Researcher: The target is a bacterial antitoxin SocA-like Panacea domain-containing protein.

Target sequence: MANKFLLPVYKKVFGESFSYGRFEDRLKMQKMVYLLQEEGVNIGHYGFDWYKHGPYSQVLLDDMYMENGTACMGLNYTPEAEQRIERLKEIFSDADAKEKYGVKNWTECLASIHFLRMKEMGSNASEEEILQVLTDRKPHLNDDALNRKAYRLIENLAM

Starting minibinder: DETIRLTHALRRALLIAYEELKAKYGKDSPRTKALKDKIEDLMEEIDKATDANDLKYAKKLEKKINKVTRKVSRGEFKN

In silico complex, binder last:
Amino acid sequence: MANKFLLPVYKKVFGESFSYGRFEDRLKMQKMVYLLQEEGVNIGHYGFDWYKHGPYSQVLLDDMYMENGTACMGLNYTPEAEQRIERLKEIFSDADAKEKYGVKNWTECLASIHFLRMKEMGSNASEEEILQVLTDRKPHLNDDALNRKAYRLIENLAM
Amino acid sequence: DETIRLTHALRRALLIAYEELKAKYGKDSPRTKALKDKIEDLMEEIDKATDANDLKYAKKLEKKINKVTRKVSRGEFKN
């Protein structure tokens, strides 16, 4: 079933129009939807598994394909959803992360840390253990200071 | 446009094959893990074909992917 929230929320978060033809956009959409869904925003009910670029949902990819090129409609959001979307927009807009990782890698970093902490390794895994697994699997995410910042941001999102 | 359609269909075919192996052998079986590794490599190639709008490359990937999915449906994937 089509998902009318994908394109407008993507534009709200990233400030640009989604294009299915761009890998960067497909990856950013996956990570955005994963994090919003985990925060309780009613954007969809996608199941995510770990793939090469972290959390990934094939059903979400199908919905991206179906929605590609549709008009970006205005939507009504609850105050809670709006607040969480704006928070994520601010997190994704981090200037140091954009410079060092770019937005695509930054969203991958954030979503990957969330998945490792909440879905794979559990609440008993330390920050050091989680970040070690992150860098072992993703050598391109090798900025320790940014990874620790991402961990703190993800830790706070769980609220 | 035609590249986008084909590459989307190829991604879907790979993941359907993966779901079949998971259902039959479990997520942790050597066969299922081997297919997942191959899918991750093929998905990288598919994404490159999509971004480049390279239909010729996408069609080469289709042949490779059809071989993989056929082996899975026949119970012959052991890579």

Modeller: All the complexes are computer models, and the binding outcomes are predictions drawn from them, not measurements.

Researcher: The first trial swaps binder His8 to Phe. The histidine, in the first helix, hydrogen-bonds to target Tyr20 and Asp62 and lies against Leu61 and Tyr65. What happens?

Modeller: Predicted affinity is about the same, so the starting design remains the parent, the best so far on which each trial builds. Phenylalanine loses both hydrogen bonds but still touches target Asp62 and Tyr65, so a ring may be enough here.

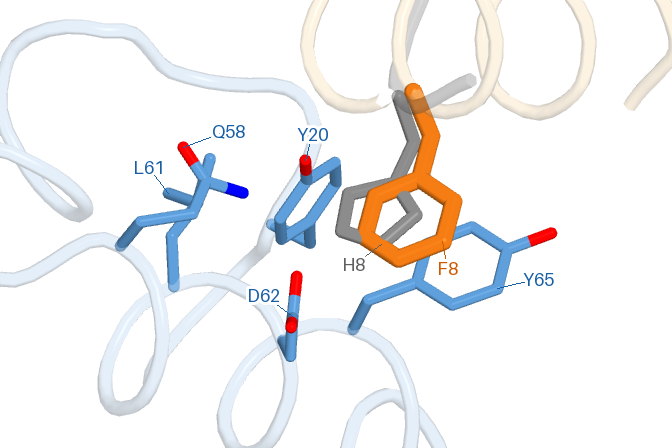
His8 to Phe near target Tyr20, Asp62 and Tyr65, with the old side chain gray, the new one orange and target residues blue. Dashes in these pictures mark polar contacts in a single prediction; the description keeps to bonds found in a majority of the models.

Researcher: In the binder's second helix, Glu40 rests on target Tyr51 and Lys52 and hydrogen-bonds to the Lys52 backbone. What about Glu40 to Gln?

Modeller: There is no appreciable predicted change, and the parent stays. Glutamine has the same reach and keeps that backbone bond, which suggests the negative charge is dispensable.

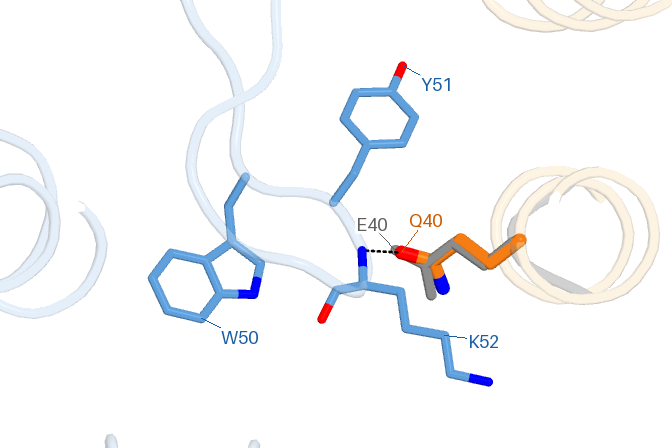
Glu40 to Gln beside target Tyr51 and Lys52.

Researcher: Next come Arg5 to Tyr and Leu15 to Gln together, both in the first helix. The arginine only grazes target Tyr65, while the leucine contacts target Tyr51, Tyr56 and Gln58.

Modeller: The pair is predicted to strengthen binding and becomes the parent. Tyr5 remains peripheral, while Gln15 hydrogen-bonds to target Tyr51 and still touches Gln58. A polar side chain may suit those polar neighbours, but neither swap can take the credit alone.

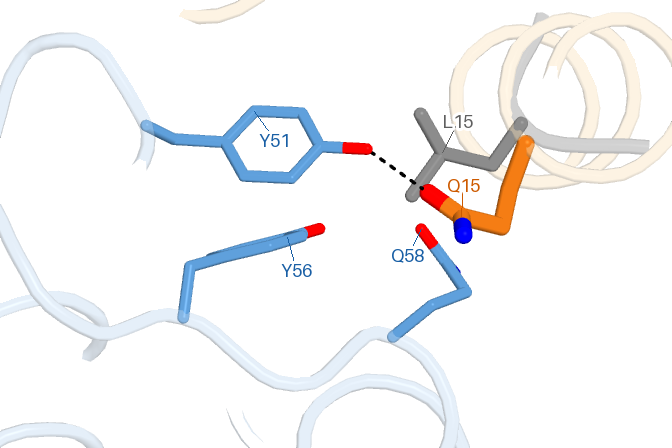
Leu15 to Gln among target Tyr51, Tyr56 and Gln58.

Researcher: How about Glu40 to Asp with Glu44 to Ala? Glu40 holds the target's Lys52 backbone, and Glu44, a helical turn along, touches Lys52 and hydrogen-bonds to target His53.

Modeller: That is a large predicted loss, with no reliable model of the complex. Aspartate may be too short to reach the target loop, and alanine has no side-chain hydrogen bond to offer. Either or both could be responsible.

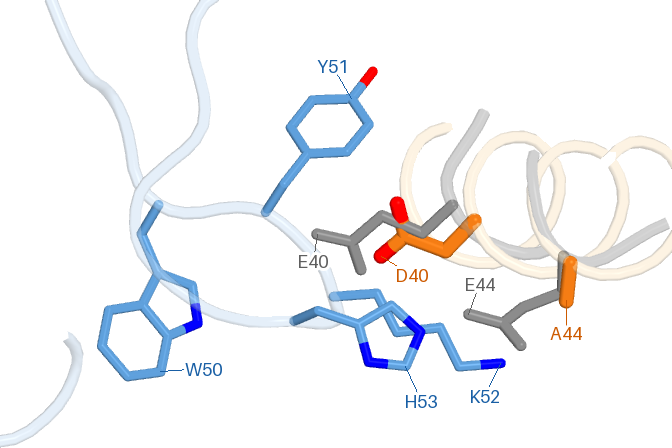
Glu40 to Asp and Glu44 to Ala by target Tyr51, Lys52 and His53.

Researcher: And Glu40 to Lys alone, at that same contact with target Tyr51 and Lys52?

Modeller: Predicted affinity is far lower, and the binder's placement becomes uncertain. Lysine cannot accept a hydrogen bond as glutamate and glutamine can, and it would probably bring a positive charge close to target Lys52.

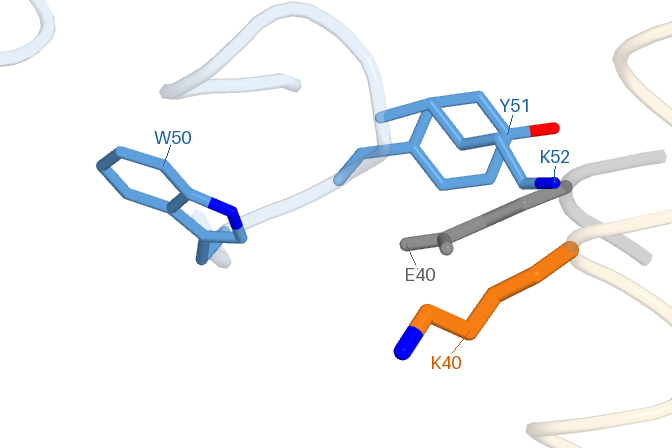
Glu40 to Lys next to target Trp50, Tyr51 and Lys52.

Researcher: Further along the second helix, binder Asp51 touches target Phe23, hydrogen-bonds to its backbone and forms a salt bridge with Arg26. What does Asp51 to Gln do?

Modeller: It is predicted to weaken binding sharply, leaving no trustworthy arrangement to inspect. Glutamine is longer and neutral, so it may both misplace the backbone bond and forfeit the attraction to target Arg26.

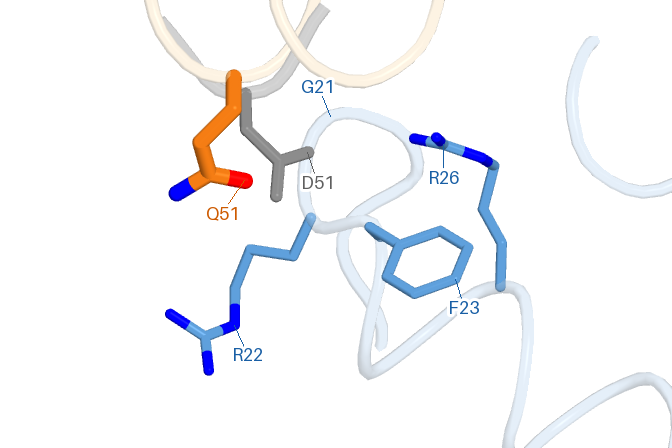
Asp51 to Gln near target Phe23 and Arg26.

Researcher: Take Glu40 to Ala with Glu44 to Met, replacing the hydrogen-bond partners of the target's Lys52 backbone and His53.

Modeller: The predicted loss is large, and the complex cannot be modelled with confidence. Both replacements are nonpolar, so the target loop presumably loses its partners, though the two effects cannot be separated.

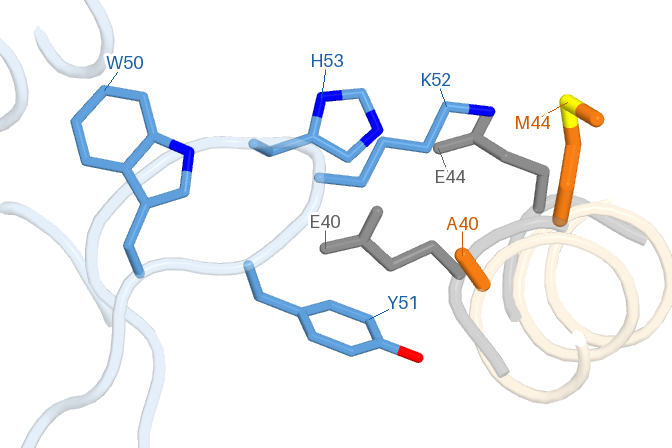
Glu40 to Ala and Glu44 to Met facing target Tyr51, Lys52 and His53.

Researcher: What of Tyr18 to Ser with Asp47 to Ser? Tyr18, in the first helix, just brushes target Tyr51. Asp47, in the second, lies against target Phe23 and pairs with Arg26.

Modeller: Predicted affinity is much lower, with no dependable binding position. Losing the salt bridge is a plausible cause, but removing the tyrosine could matter too.

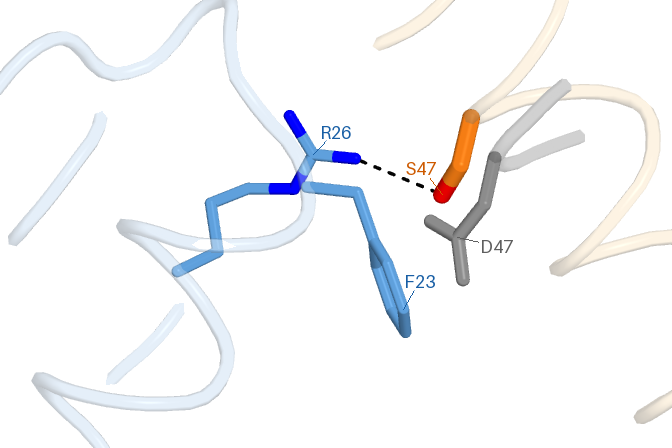
Asp47 to Ser beside target Phe23 and Arg26.

Researcher: The parent still carries Tyr5 and Gln15. What follows from Tyr5 to Gln, at the fringe by target Tyr65?

Modeller: Predicted binding is essentially unchanged, so Tyr5 stays. Glutamine makes equally little contact, which suggests the earlier paired gain does not depend on an aromatic ring here.

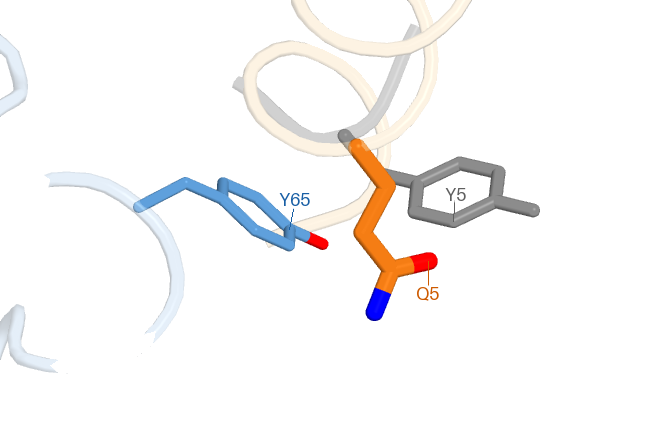
Tyr5 to Gln near target Tyr65.

Researcher: Now Gln15 to Tyr. The glutamine hydrogen-bonds to target Tyr51 and leans on Gln58.

Modeller: This is a predicted gain, and Tyr15 enters the parent. The hydrogen bond disappears and only the contact with target Gln58 remains. A broad ring may cover that residue better, though the contacts alone don't explain the improvement.

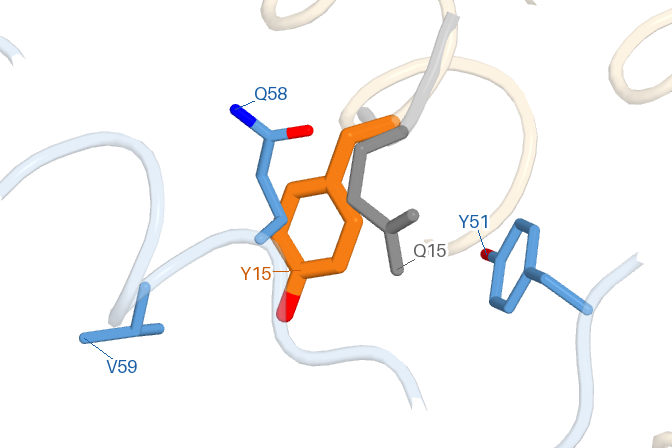
Gln15 to Tyr by target Tyr51, Gln58 and Val59.

Researcher: In the first helix, Arg11 hydrogen-bonds to target Tyr20, touches Leu61 and sits near Arg26. How does Arg11 to Phe fare?

Modeller: Predicted affinity is much higher, and the swap is carried forward. Phenylalanine gives up the hydrogen bond but keeps the contact with target Leu61. It probably helps by removing repulsion from target Arg26 while giving the leucine a nonpolar neighbour.

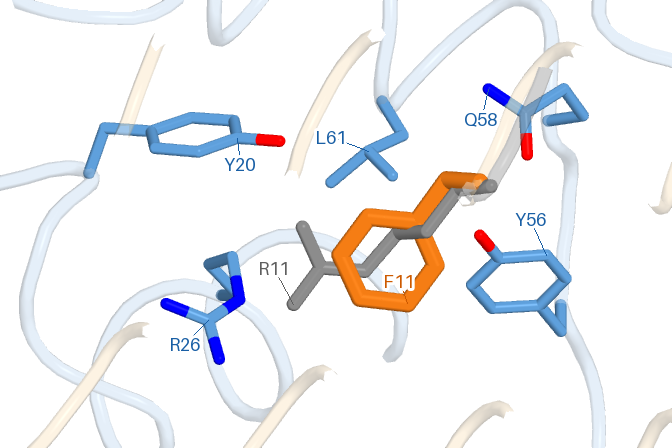
Arg11 to Phe among target Tyr20, Arg26 and Leu61.

Researcher: With Phe11 in place, what about Tyr15 to Thr, where the ring rests on target Gln58?

Modeller: The swap is predicted to weaken binding, so Tyr15 stays. Threonine keeps the contact and even adds a hydrogen bond to target Gln58. That apparently fails to make up for its smaller surface, and its branched shape also suits a helix less well.

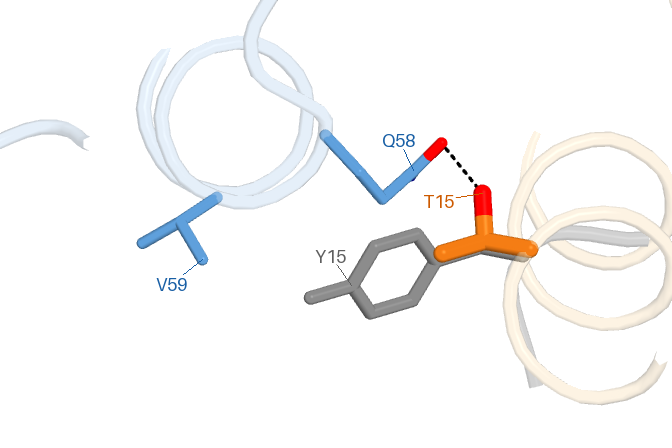
Tyr15 to Thr beside target Gln58 and Val59.

Researcher: Consider Arg12 to Lys with Tyr18 to Asn, both in the first helix. The arginine forms a salt bridge with target Asp62, and the tyrosine skims target Tyr51.

Modeller: Together they bring a large predicted loss. Lys12 keeps the salt bridge and Asn18 hydrogen-bonds to target Tyr51, yet binder Lys36 loses its bond to the target's Trp50 backbone, and both Lys36 and Glu40 lose contact with Tyr51. The grip on that loop seems disturbed, though it is unclear by which swap.

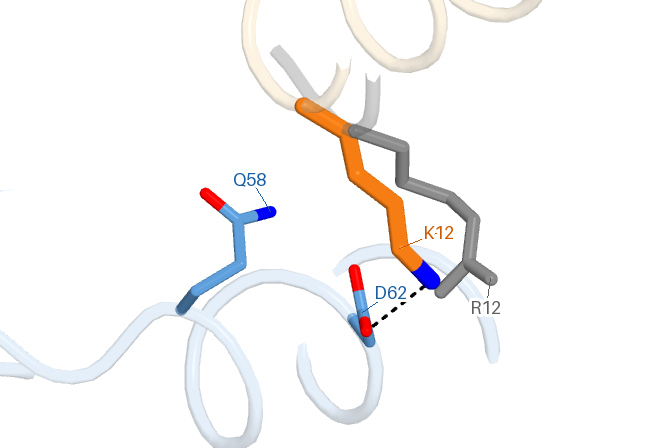
Arg12 to Lys near target Gln58 and Asp62.

Researcher: What does Glu40 to Leu do to the hold on target Tyr51 and the Lys52 backbone?

Modeller: Predicted affinity is far lower. Leucine still touches target Lys52 but cannot hydrogen-bond to it, and binder Lys36 again lets go of Trp50 and Tyr51. Nonpolar contact appears to be no substitute for the backbone bond.

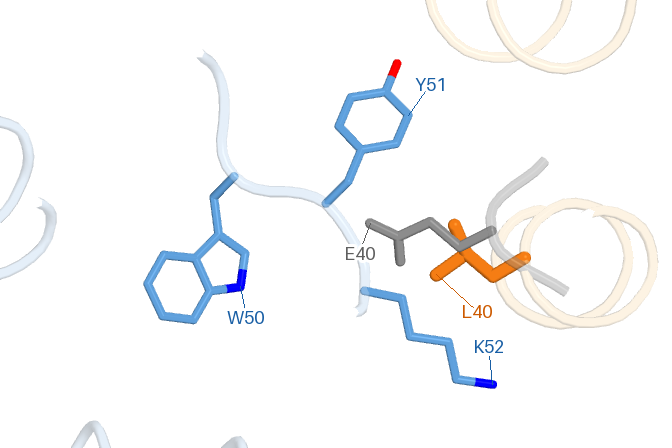
Glu40 to Leu against target Trp50, Tyr51 and Lys52.

Researcher: Glu40 to Lys comes up again, now in the parent with Phe11 and Tyr15, where the glutamate still bonds to the target's Lys52 backbone.

Modeller: It is again predicted to weaken binding greatly, and no convincing complex emerges. The improved first helix does not seem to compensate for a mismatch at this loop.

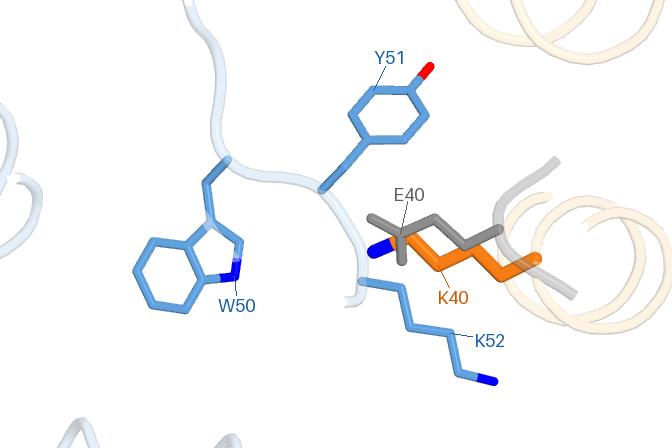
Glu40 to Lys by target Tyr51 and Lys52.

Researcher: And Tyr15 to His, at the contact with target Gln58?

Modeller: Predicted affinity holds about level, and the parent is kept. Histidine rests on the same residue. With glutamine and threonine both behind tyrosine, this points to a preference for a flat ring.

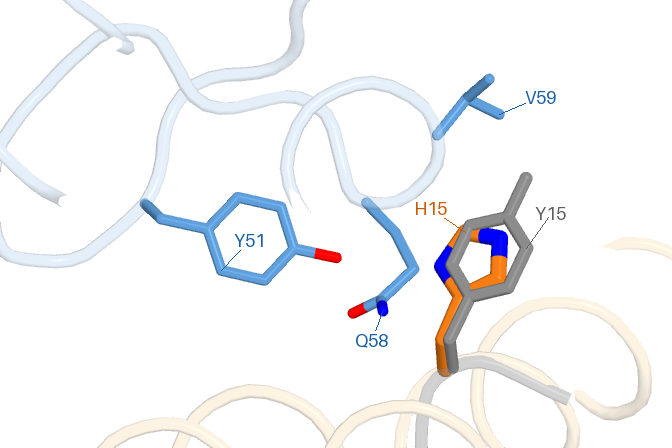
Tyr15 to His near target Tyr51, Gln58 and Val59.

Researcher: What about Tyr5 to His, where the tyrosine hardly reaches target Tyr65?

Modeller: The predicted loss is large, and the binder has no well-defined placement. The contacts don't account for this, especially as glutamine is tolerated here in an earlier parent.

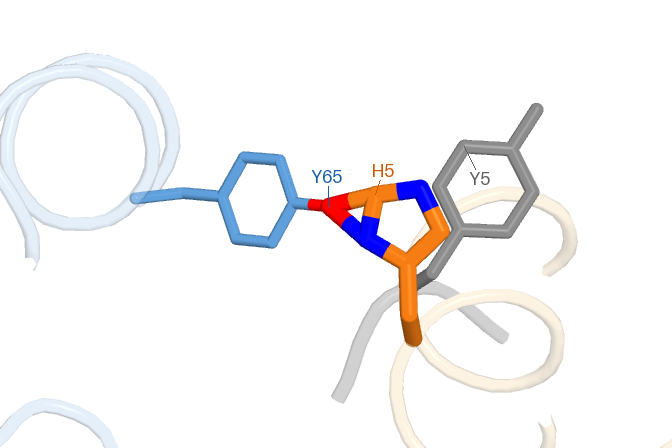
Tyr5 to His beside target Tyr65.

Researcher: How does Glu40 to Gln fare in this parent, with the glutamate on target Tyr51 and the Lys52 backbone?

Modeller: Predicted binding is about the same, so Glu40 stays. Glutamine retains the backbone bond and touches target Tyr51, supporting the idea that reach and hydrogen bonding matter more than negative charge.

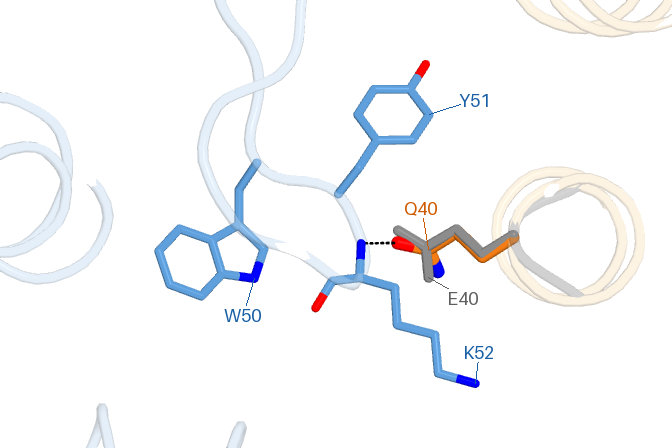
Glu40 to Gln next to target Trp50, Tyr51 and Lys52.

Researcher: Then His8 to Arg. The histidine bonds to target Tyr20 and Asp62 and nestles against Leu61 and Tyr65.

Modeller: Predicted affinity is lower, and His8 stays. Arginine gains a salt bridge with target Asp62 and still touches Tyr65, but loses Tyr20 and Leu61. Since phenylalanine loses those too without a predicted penalty, a compact ring may simply fit better than a long charged chain.

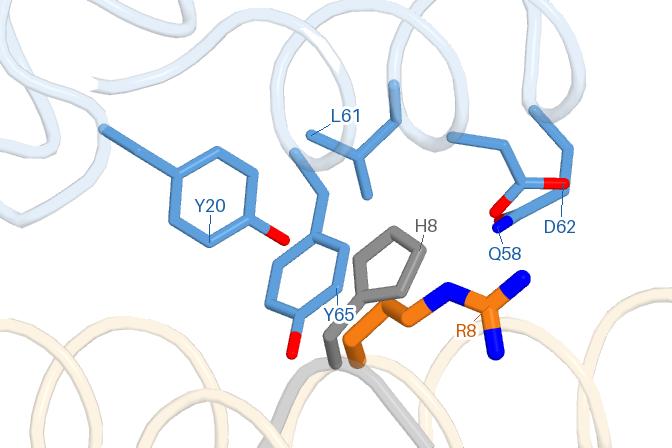
His8 to Arg among target Tyr20, Leu61, Asp62 and Tyr65.

Researcher: Which design comes out best overall?

Modeller: The one carrying Arg5 to Tyr, Arg11 to Phe and Leu15 to Tyr. Its predicted affinity is far higher than the starting design's, and its interface is modelled with confidence.

Final sequence: DETIYLTHALFRALYIAYEELKAKYGKDSPRTKALKDKIEDLMEEIDKATDANDLKYAKKLEKKINKVTRKVSRGEFKN

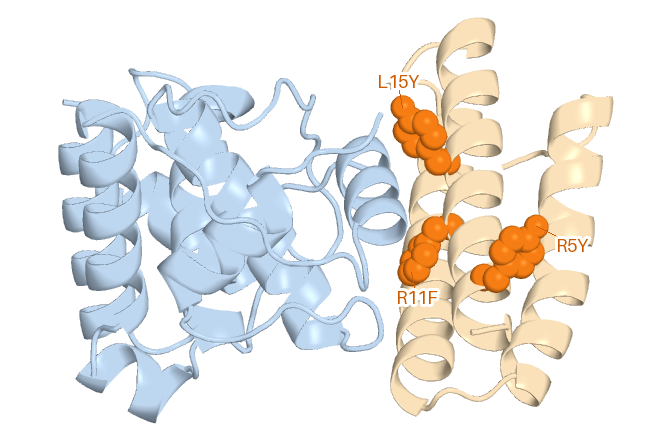
The whole final complex, with the target pale blue, the binder pale orange and side chains that differ from the start as orange spheres.

Researcher: So what does this target want from a binder?

Modeller: On the binder's first helix, the predictions favor rings: phenylalanine at 11 against target Leu61, tyrosine or histidine at 15 against Gln58, and histidine or phenylalanine at 8 by Asp62 and Tyr65. Binder Arg12 supplies a salt bridge to target Asp62.

On the second helix, they favor polar groups that reach the target's backbone: glutamate or glutamine at 40 for Lys52, and aspartate at 51 for Phe23. Binder Lys36, Glu44 and Asp47 engage target Trp50, His53 and Arg26 respectively and look worth keeping, as does binder Tyr18, though none is changed alone.

The predictions argue against arginine at binder positions 8 and 11, lysine or leucine at 40, glutamine at 51, threonine at 15 and, for unclear reasons, histidine at 5. They favor a side chain whose shape and charge suit its surroundings over one that merely adds a hydrogen bond or salt bridge.